Target, a phosphotransferase system IIB component from Bacillota: MRQSVGQIVQAVGGKENIIAATHCVTRLRFALKDEGKVDKEALENIDIVKGSFSVNGQFQVVIGQGLVDKVYNEMVEMTGIGRATKQDIKDAAEKN

Starting minibinder: SKKEAARARVKARVYKLFSEVLNLVVATRRKRRALRAAGKGGKDAAKVAKRMKKLEALAKKLIKLMDKLDDGEDDVDKFEEELEELEKEVKAA

This is the structural model for those sequences.
């Protein structure tokens, strides 16, 4: 799990590219500084990643129910980014 | 209430369809990987690329619909119409 989470962070452009992150039942949701830094091929080769999509001003990574919460918790711990609400991501995406 | 039950039914169908699309994405990505490993390009690679674009567009439309349902938007009949169209597109993909 931890290695796969580190791979996700790197594939979205690294910690410095993440403005804010949250999750829903099945997906990680990112507000990114520059979506052009996303390595989509690398991201989709990560075993826990089912797909990734730029939707509603967010970059979303599909993990799946039952696992996404653990993945998000590990990412927050690893990177030191603050936990965010759905509104925080929406606000961050609009300002960027 | 009847509105809440209708919303729950549409939401369940959307999540089921999204799961089906993701399965198709995974399968199509495996086919693309196999073609690349075999050094095969041309028509087969073009068909797979077109299918991936279709499936990605469908997945994005479903994500938008799921987000609307999660945000509590009330137009369940409109969502059901959107869902029926998306179900047809998935069958065709």
């Amino acid at each position: 799990m931890r290695q796969s989470v580190g791979q996700i962070v790197q594939a979205v452009g690294g910690k410095e590219n993440i403005i804010a992150a949250t999750h829903c039942v099945t997906r990680l949701r990112f507000a990114l500084k520059d979506e052009g830094k996303v390595d989509k091929e690398a991201l989709e080769n990560i075993d826990i990643v089912k797909g990734s999509f730029s939707v509603n001003g967010q970059f979303q990574v599909v993990i799946g129910q039952g696992l996404v919460d653990k993945v998000y918790n590990e990412m927050v711990e690893m990177t030191g980014i603050g936990r965010a609400t759905k509104q925080d991501i929406k606000d961050a995406a609009e300002k960027n | 209430s009847k509105k809440e039950a209708a919303r729950a039914r549409v939401k369940a169908r959307v999540y089921k369809l999204f799961s089906e699309v993701l399965n198709l994405v995974v399968a199509t990505r495996r086919k693309r990987r196999a073609l690349r490993a075999a050094g095969k390009g041309g028509k087969d690679a073009a068909k797979v690329a077109k299918r991936m674009k279709k499936l990605e567009a469908l997945a994005k439309k479903l994500i938008k619909l799921m987000d609307k349902l999660d945000d509590g938007e009330d137009d369940v009949d409109k969502f059901e119409e959107e869902l029926e169209e998306l179900e047809k597109e998935v069958k065709a993909a």

The site centers on target strand residues R27, R29, K50, G51, F53, V55, Q60 and V62, bordered by loops and helices. Target residues are labelled as such throughout; all others belong to the binder. Initially, F18 and L22 in helix 1 and A59, K60, I63 and K64 in helix 2 cover target F53, V55 and V62, with polar contacts on either side. All structures and binding outcomes here are computed, and none is measured.

Variant 1, F18H with R29A, is computed to be strongly unfavorable against the starting baseline. No reliable complex emerges. F18 had rested against target V62 and R29 had hydrogen-bonded to the backbone of target E44, so either a more polar ring or the truncated arginine could be responsible.

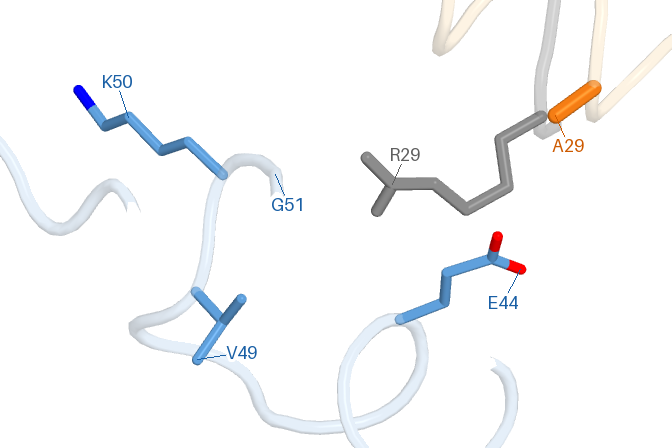
R29A beside target E44, K50 and G51, with the old side chain gray, the new one orange and target residues blue. Here and below, any dashes link polar atoms that lie close in one sampled model; a bond that most other predictions lack is treated as absent in the text.

Variant 2 combines V26I, K60F and I63N and is computed to be unfavorable. N63 hydrogen-bonds to target R27 and Q60 but gives up target V55, as does K64, while F60 loses target F53. I26 stays marginal. The new hydrogen bonds may not repay the thinner nonpolar cover.

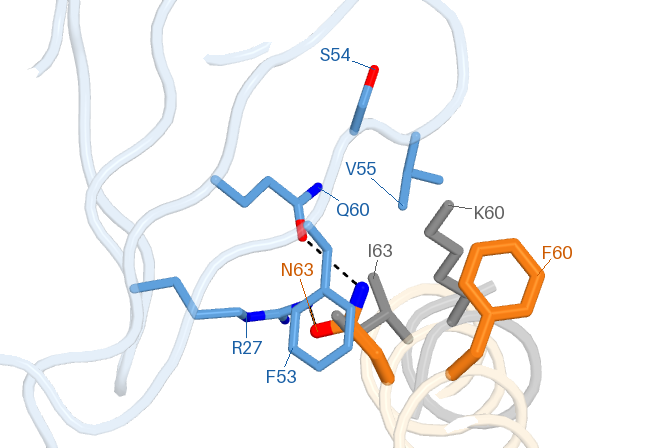
I63N and K60F near target R27, F53, V55 and Q60.

In variant 3, A6Y with V14A is computed to be favorable and becomes the baseline. Neither helix 1 position touches the target consistently, before or after. L22 gains target V62 and R33 loses its hydrogen bond to target N45, but the contacts offer no clear explanation.

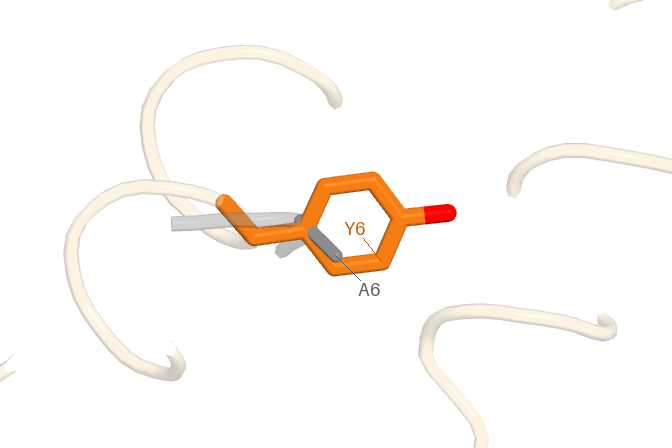
A6Y, with no target residue near enough to draw.

Variant 4, carrying L22F, R29K and A59K, is computed to be strongly unfavorable. Its placement is uncertain. L22 and A59 had both met target F53, where larger side chains may crowd, and lysine may not reproduce the salt bridge from R29 to target E44.

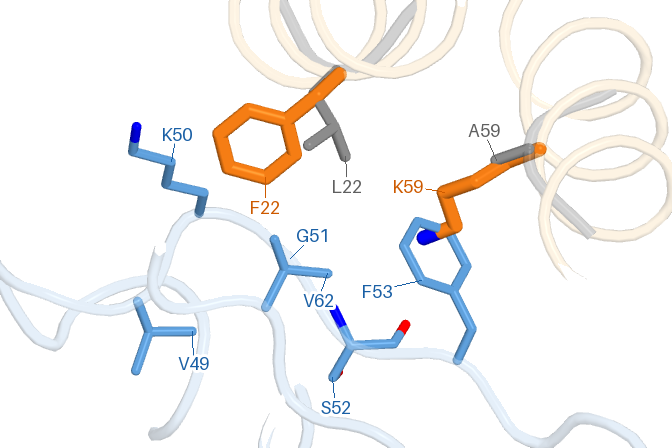
L22F and A59K, laid onto the earlier design's pose, near target K50, F53 and V62.

For variant 5, the set Y15I, L22A, I63L and D70S is computed to be highly unfavorable. No dependable binding mode is found. Y15 and D70 had been peripheral, so suspicion falls on shortening L22, which touched target F53 and V62, and reshaping I63, which touched target F53 and V55.

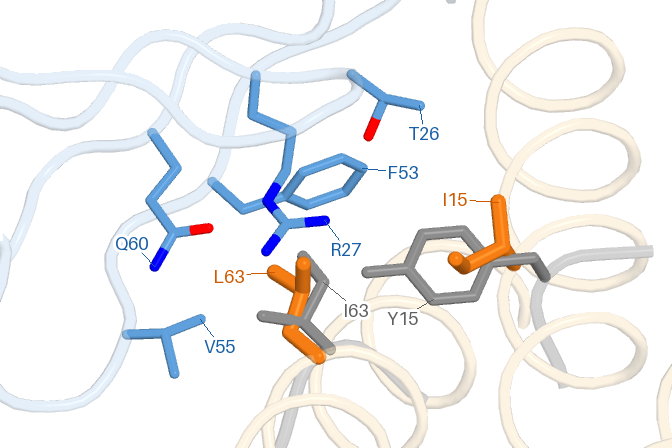
I63L and Y15I near target T26, R27, F53 and V55.

Variant 6 pairs I63F with D67Y and is computed to be unfavorable. F63 extends to target R27 and Q60, and Y67 keeps the hydrogen bond to target N56 but cannot form aspartate's salt bridges to target R27 and R29. D70 and D71 take these over, while L22 loses target F53 and both K60 and K64 lose target V55. The bulky rings may displace their neighbors.

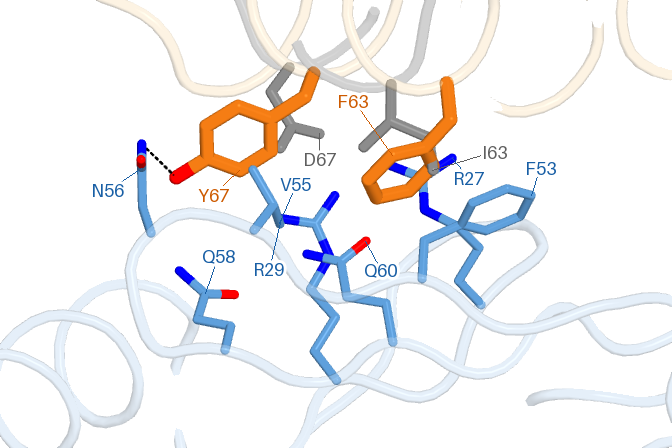
D67Y and I63F near target R27, R29, F53, V55 and N56.

Together, L22Y, I63F, D67E and D71A in variant 7 are computed to be strongly unfavorable. The docking becomes unreliable. Two large rings replace the aliphatic contacts with target F53, the acid serving target R27 and R29 lengthens, and the D71 salt bridge to target K86 is removed; their effects cannot be separated.

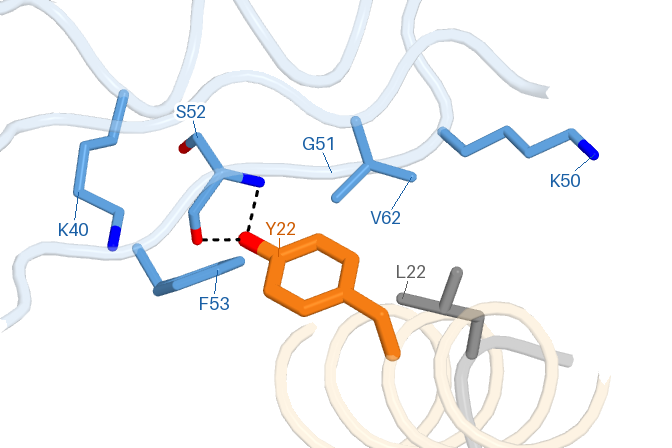
L22Y near target K50, F53 and V62.

Variant 8, I63R with D67H, is also computed to be highly unfavorable. The binder finds no settled position. A positive charge replaces the isoleucine on target F53 and V55 just as the acid pairing with target R27 and R29 disappears, a probable mismatch with this basic surface.

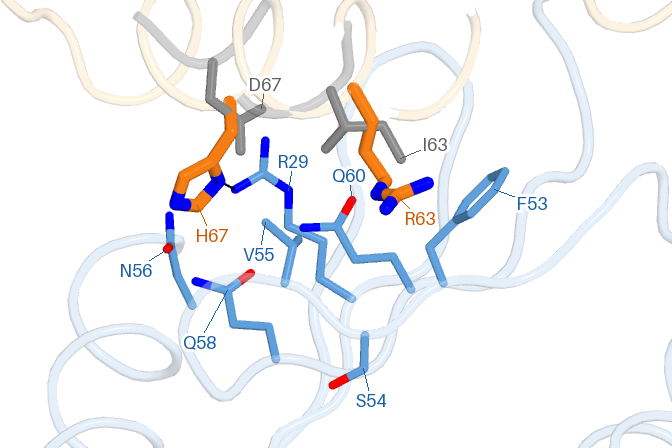
D67H and I63R near target R29, F53, V55 and N56.

Variant 9 introduces R29K and I63Q, which are computed to be strongly unfavorable. Again the complex is poorly defined. Lysine retains the charge facing target E44 but has less reach, and glutamine brings an amide to the nonpolar target F53 and V55.

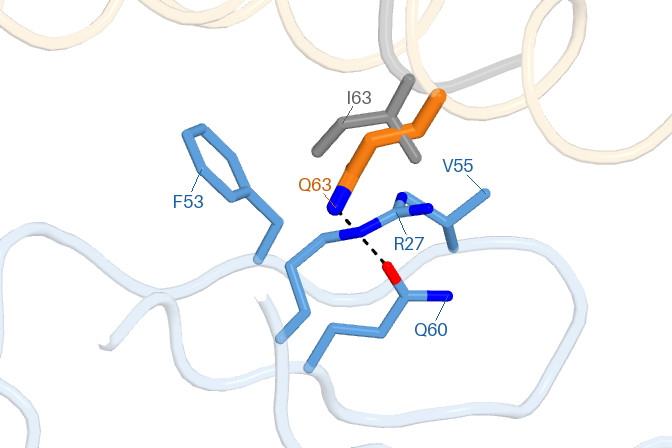
I63Q near target R27, F53, V55 and Q60.

Variant 10, A59G with K60I, is computed to be favorable and is carried forward. G59 largely withdraws from target F53, but I60 spans target F53 and V55, where the baseline lysine reached only the latter. A branched hydrocarbon plausibly suits this patch. F18 also gains target F53, and R36 and E56 form salt bridges to target E41 and K40 respectively, though D67 loses target N56.

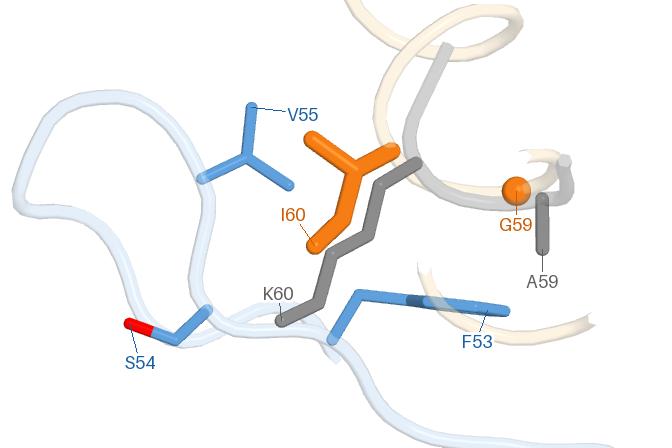
K60I and A59G near target F53 and V55.

In variant 11, L22M, R30K and K64R are computed to be favorable, giving a new baseline. M22 keeps target F53 and V62 and adds target K50, perhaps because a flexible, unbranched chain fits this surface well. V26 and R29 also engage target K50, and D67 regains target N56. R64 touches target V55 as lysine did, while position 30 has no persistent contact.

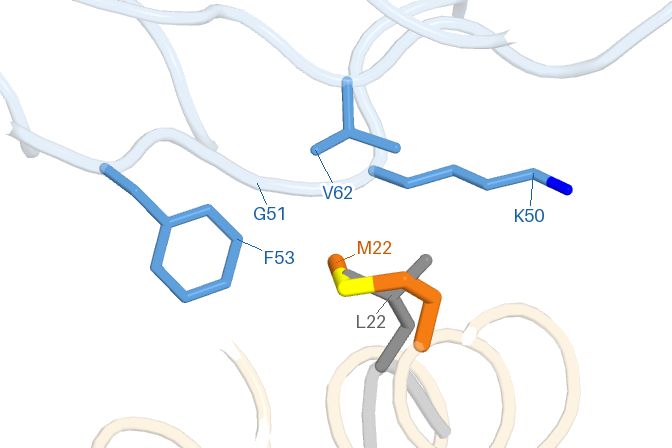
L22M near target K50, F53 and V62.

Variant 12, with S19E, R64K and E81K, is computed to be neutral and is not retained. E19 only grazes target Q65, and position 81 in helix 3 stays clear of the target. K64 preserves the contact with target V55, suggesting that either long basic residue serves.

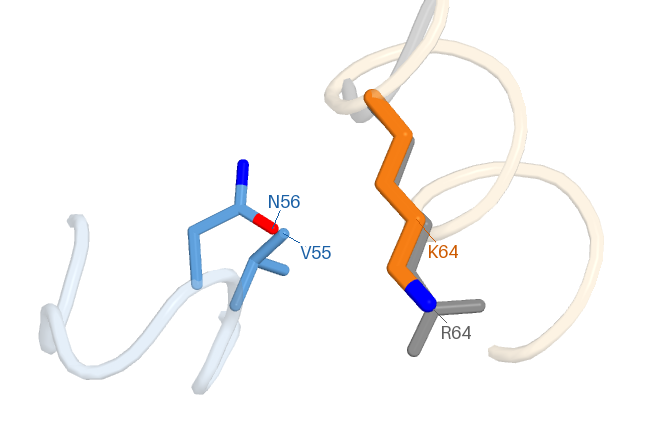
R64K near target V55 and N56.

E56K with R64K, variant 13, is likewise computed to be neutral, leaving the baseline unchanged. K56 adds a hydrogen bond to the backbone of target S52. The contacts with target F53 and V55 persist, probably because the hydrocarbon stems matter more here than the charged tips.

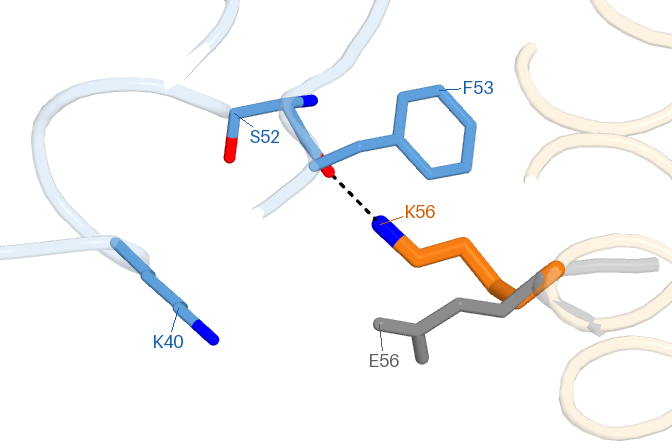
E56K near target K40, S52 and F53.

Variant 14 combines R32Q, E56K, G59A and M66E; it is computed to be favorable and becomes the baseline. E66 turns a glancing contact with target R27 into a salt bridge, which D67 relinquishes. A59 restores a methyl group against target F53, which K56 still touches and F18 leaves. Q32 has no lasting contact, and Y15 gains target V25. The new acid and the restored methyl are plausible contributors, though neither is isolated.

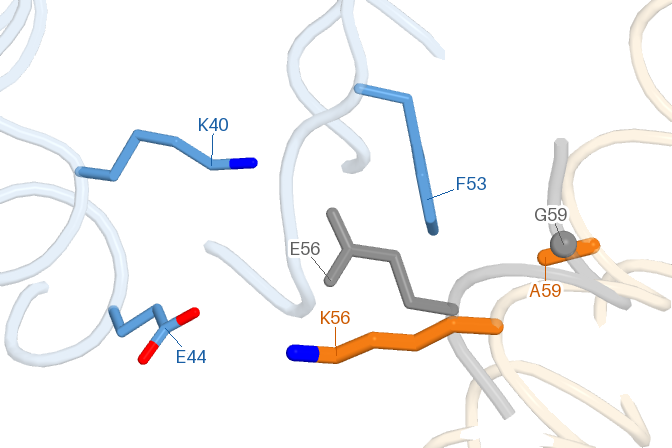
E56K and G59A near target K40, E44 and F53.

Variant 15, N23Q with E66A, is computed to be unfavorable. The longer amide loses the hydrogen bond from N23 to target K50, and alanine removes the salt bridge to target R27. D67 resumes that pairing, apparently without making up for the combined loss.

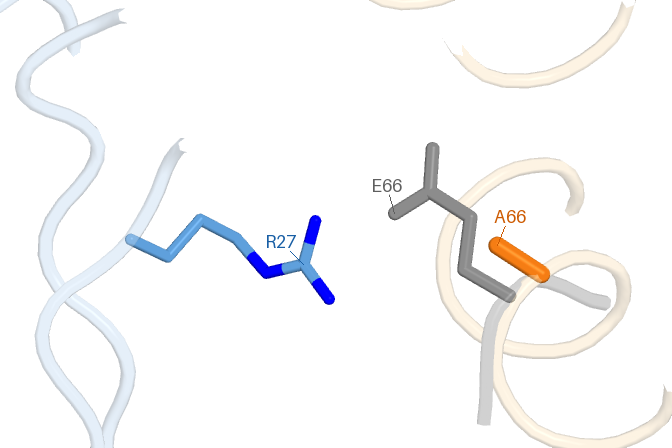
E66A near target R27.

In variant 16, R29A, R33H, A59R and D70E are computed to be strongly unfavorable. No credible arrangement results. R29 had linked target E44 and K50, R33 had bonded to target N45, and D70 had paired with target K86. Disturbing these while placing a large cation at target F53 offers several possible causes.

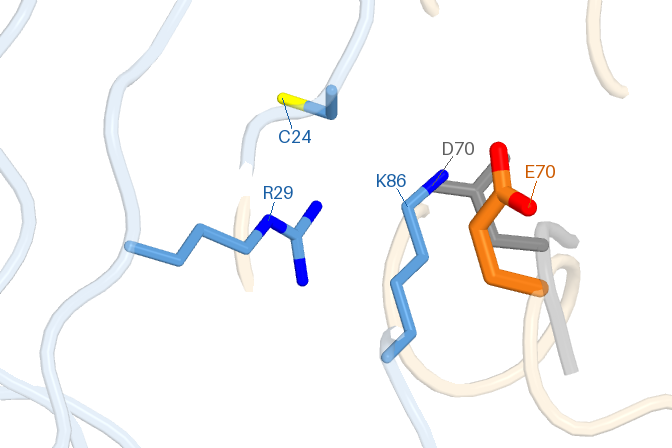
D70E near target C24, R29 and K86.

Variant 17, K3E with E81K, is computed to be neutral and is set aside. Neither position contacts the target consistently with either charge, which fits the lack of effect.

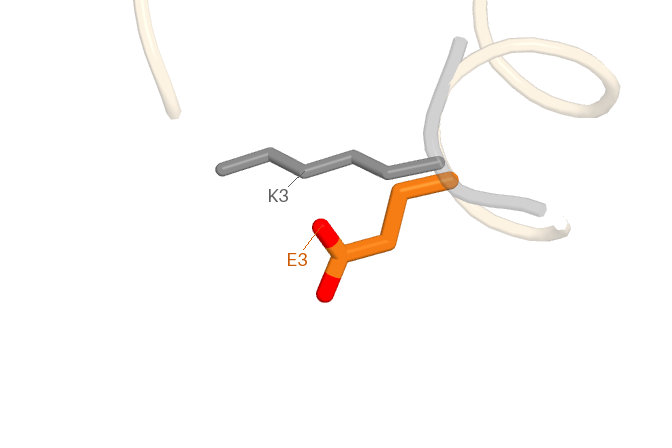
K3E, with no target residue near enough to draw.

For variant 18, Y6L with Y15R is computed to be neutral, and the baseline stands. Position 6 remains outside the interface, and R15 touches target V25 as tyrosine did, so this edge seems not to require an aromatic ring.

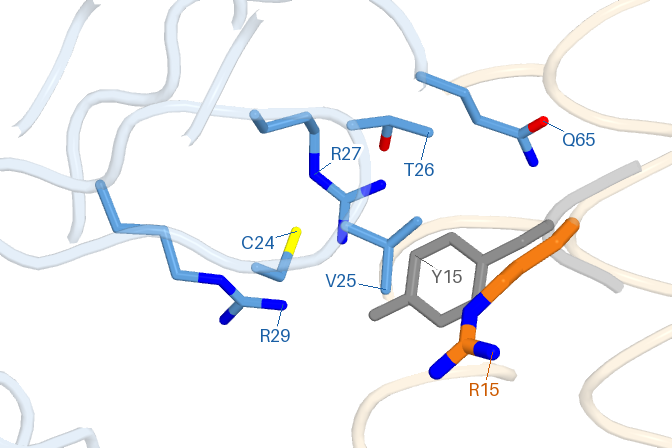
Y15R near target V25, T26 and R27.

The best design is variant 14, computed to be far more favorable than the start, with a confidently predicted interface. It carries A6Y, V14A, L22M, R30K, R32Q, E56K, K60I, K64R and M66E.

Its sequence is: SKKEAYRARVKARAYKLFSEVMNLVVATRKKQRALRAAGKGGKDAAKVAKRMKKLKALAIKLIRLEDKLDDGEDDVDKFEEELEELEKEVKAA

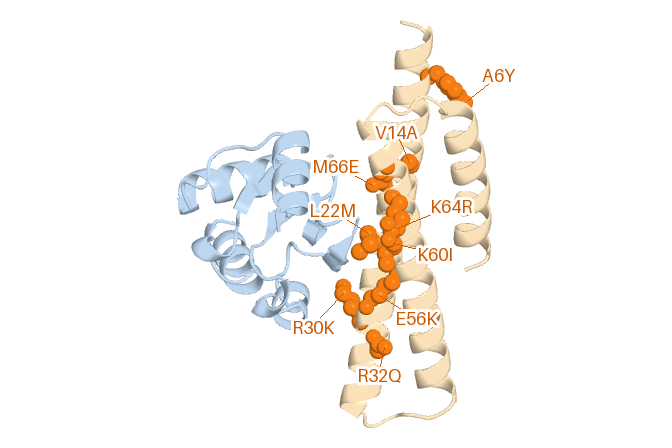
The whole final complex, with the target pale blue, the binder pale orange and side chains that differ from the start as orange spheres.

For this target, the predictions favor a closely fitted nonpolar center over target F53, V55 and V62: phenylalanine at 18, methionine at 22, a small residue at 59, and isoleucine at 60 and 63. Around it they favor acids at 66, 67, 70 and 71 facing target R27, R29, K86 and K90, arginine at 29 for target E44 and the backbone of target K50, and asparagine at 23 for target K50. Positions 15, 56 and 64 tolerate the alternative long side chains tried.

The predictions disfavor every variant that replaces R29, I63 or D67, puts an aromatic ring or alanine at 22, or puts a long cation at 59. Because all these substitutions came in combinations, they are patterns to avoid rather than established single-residue effects.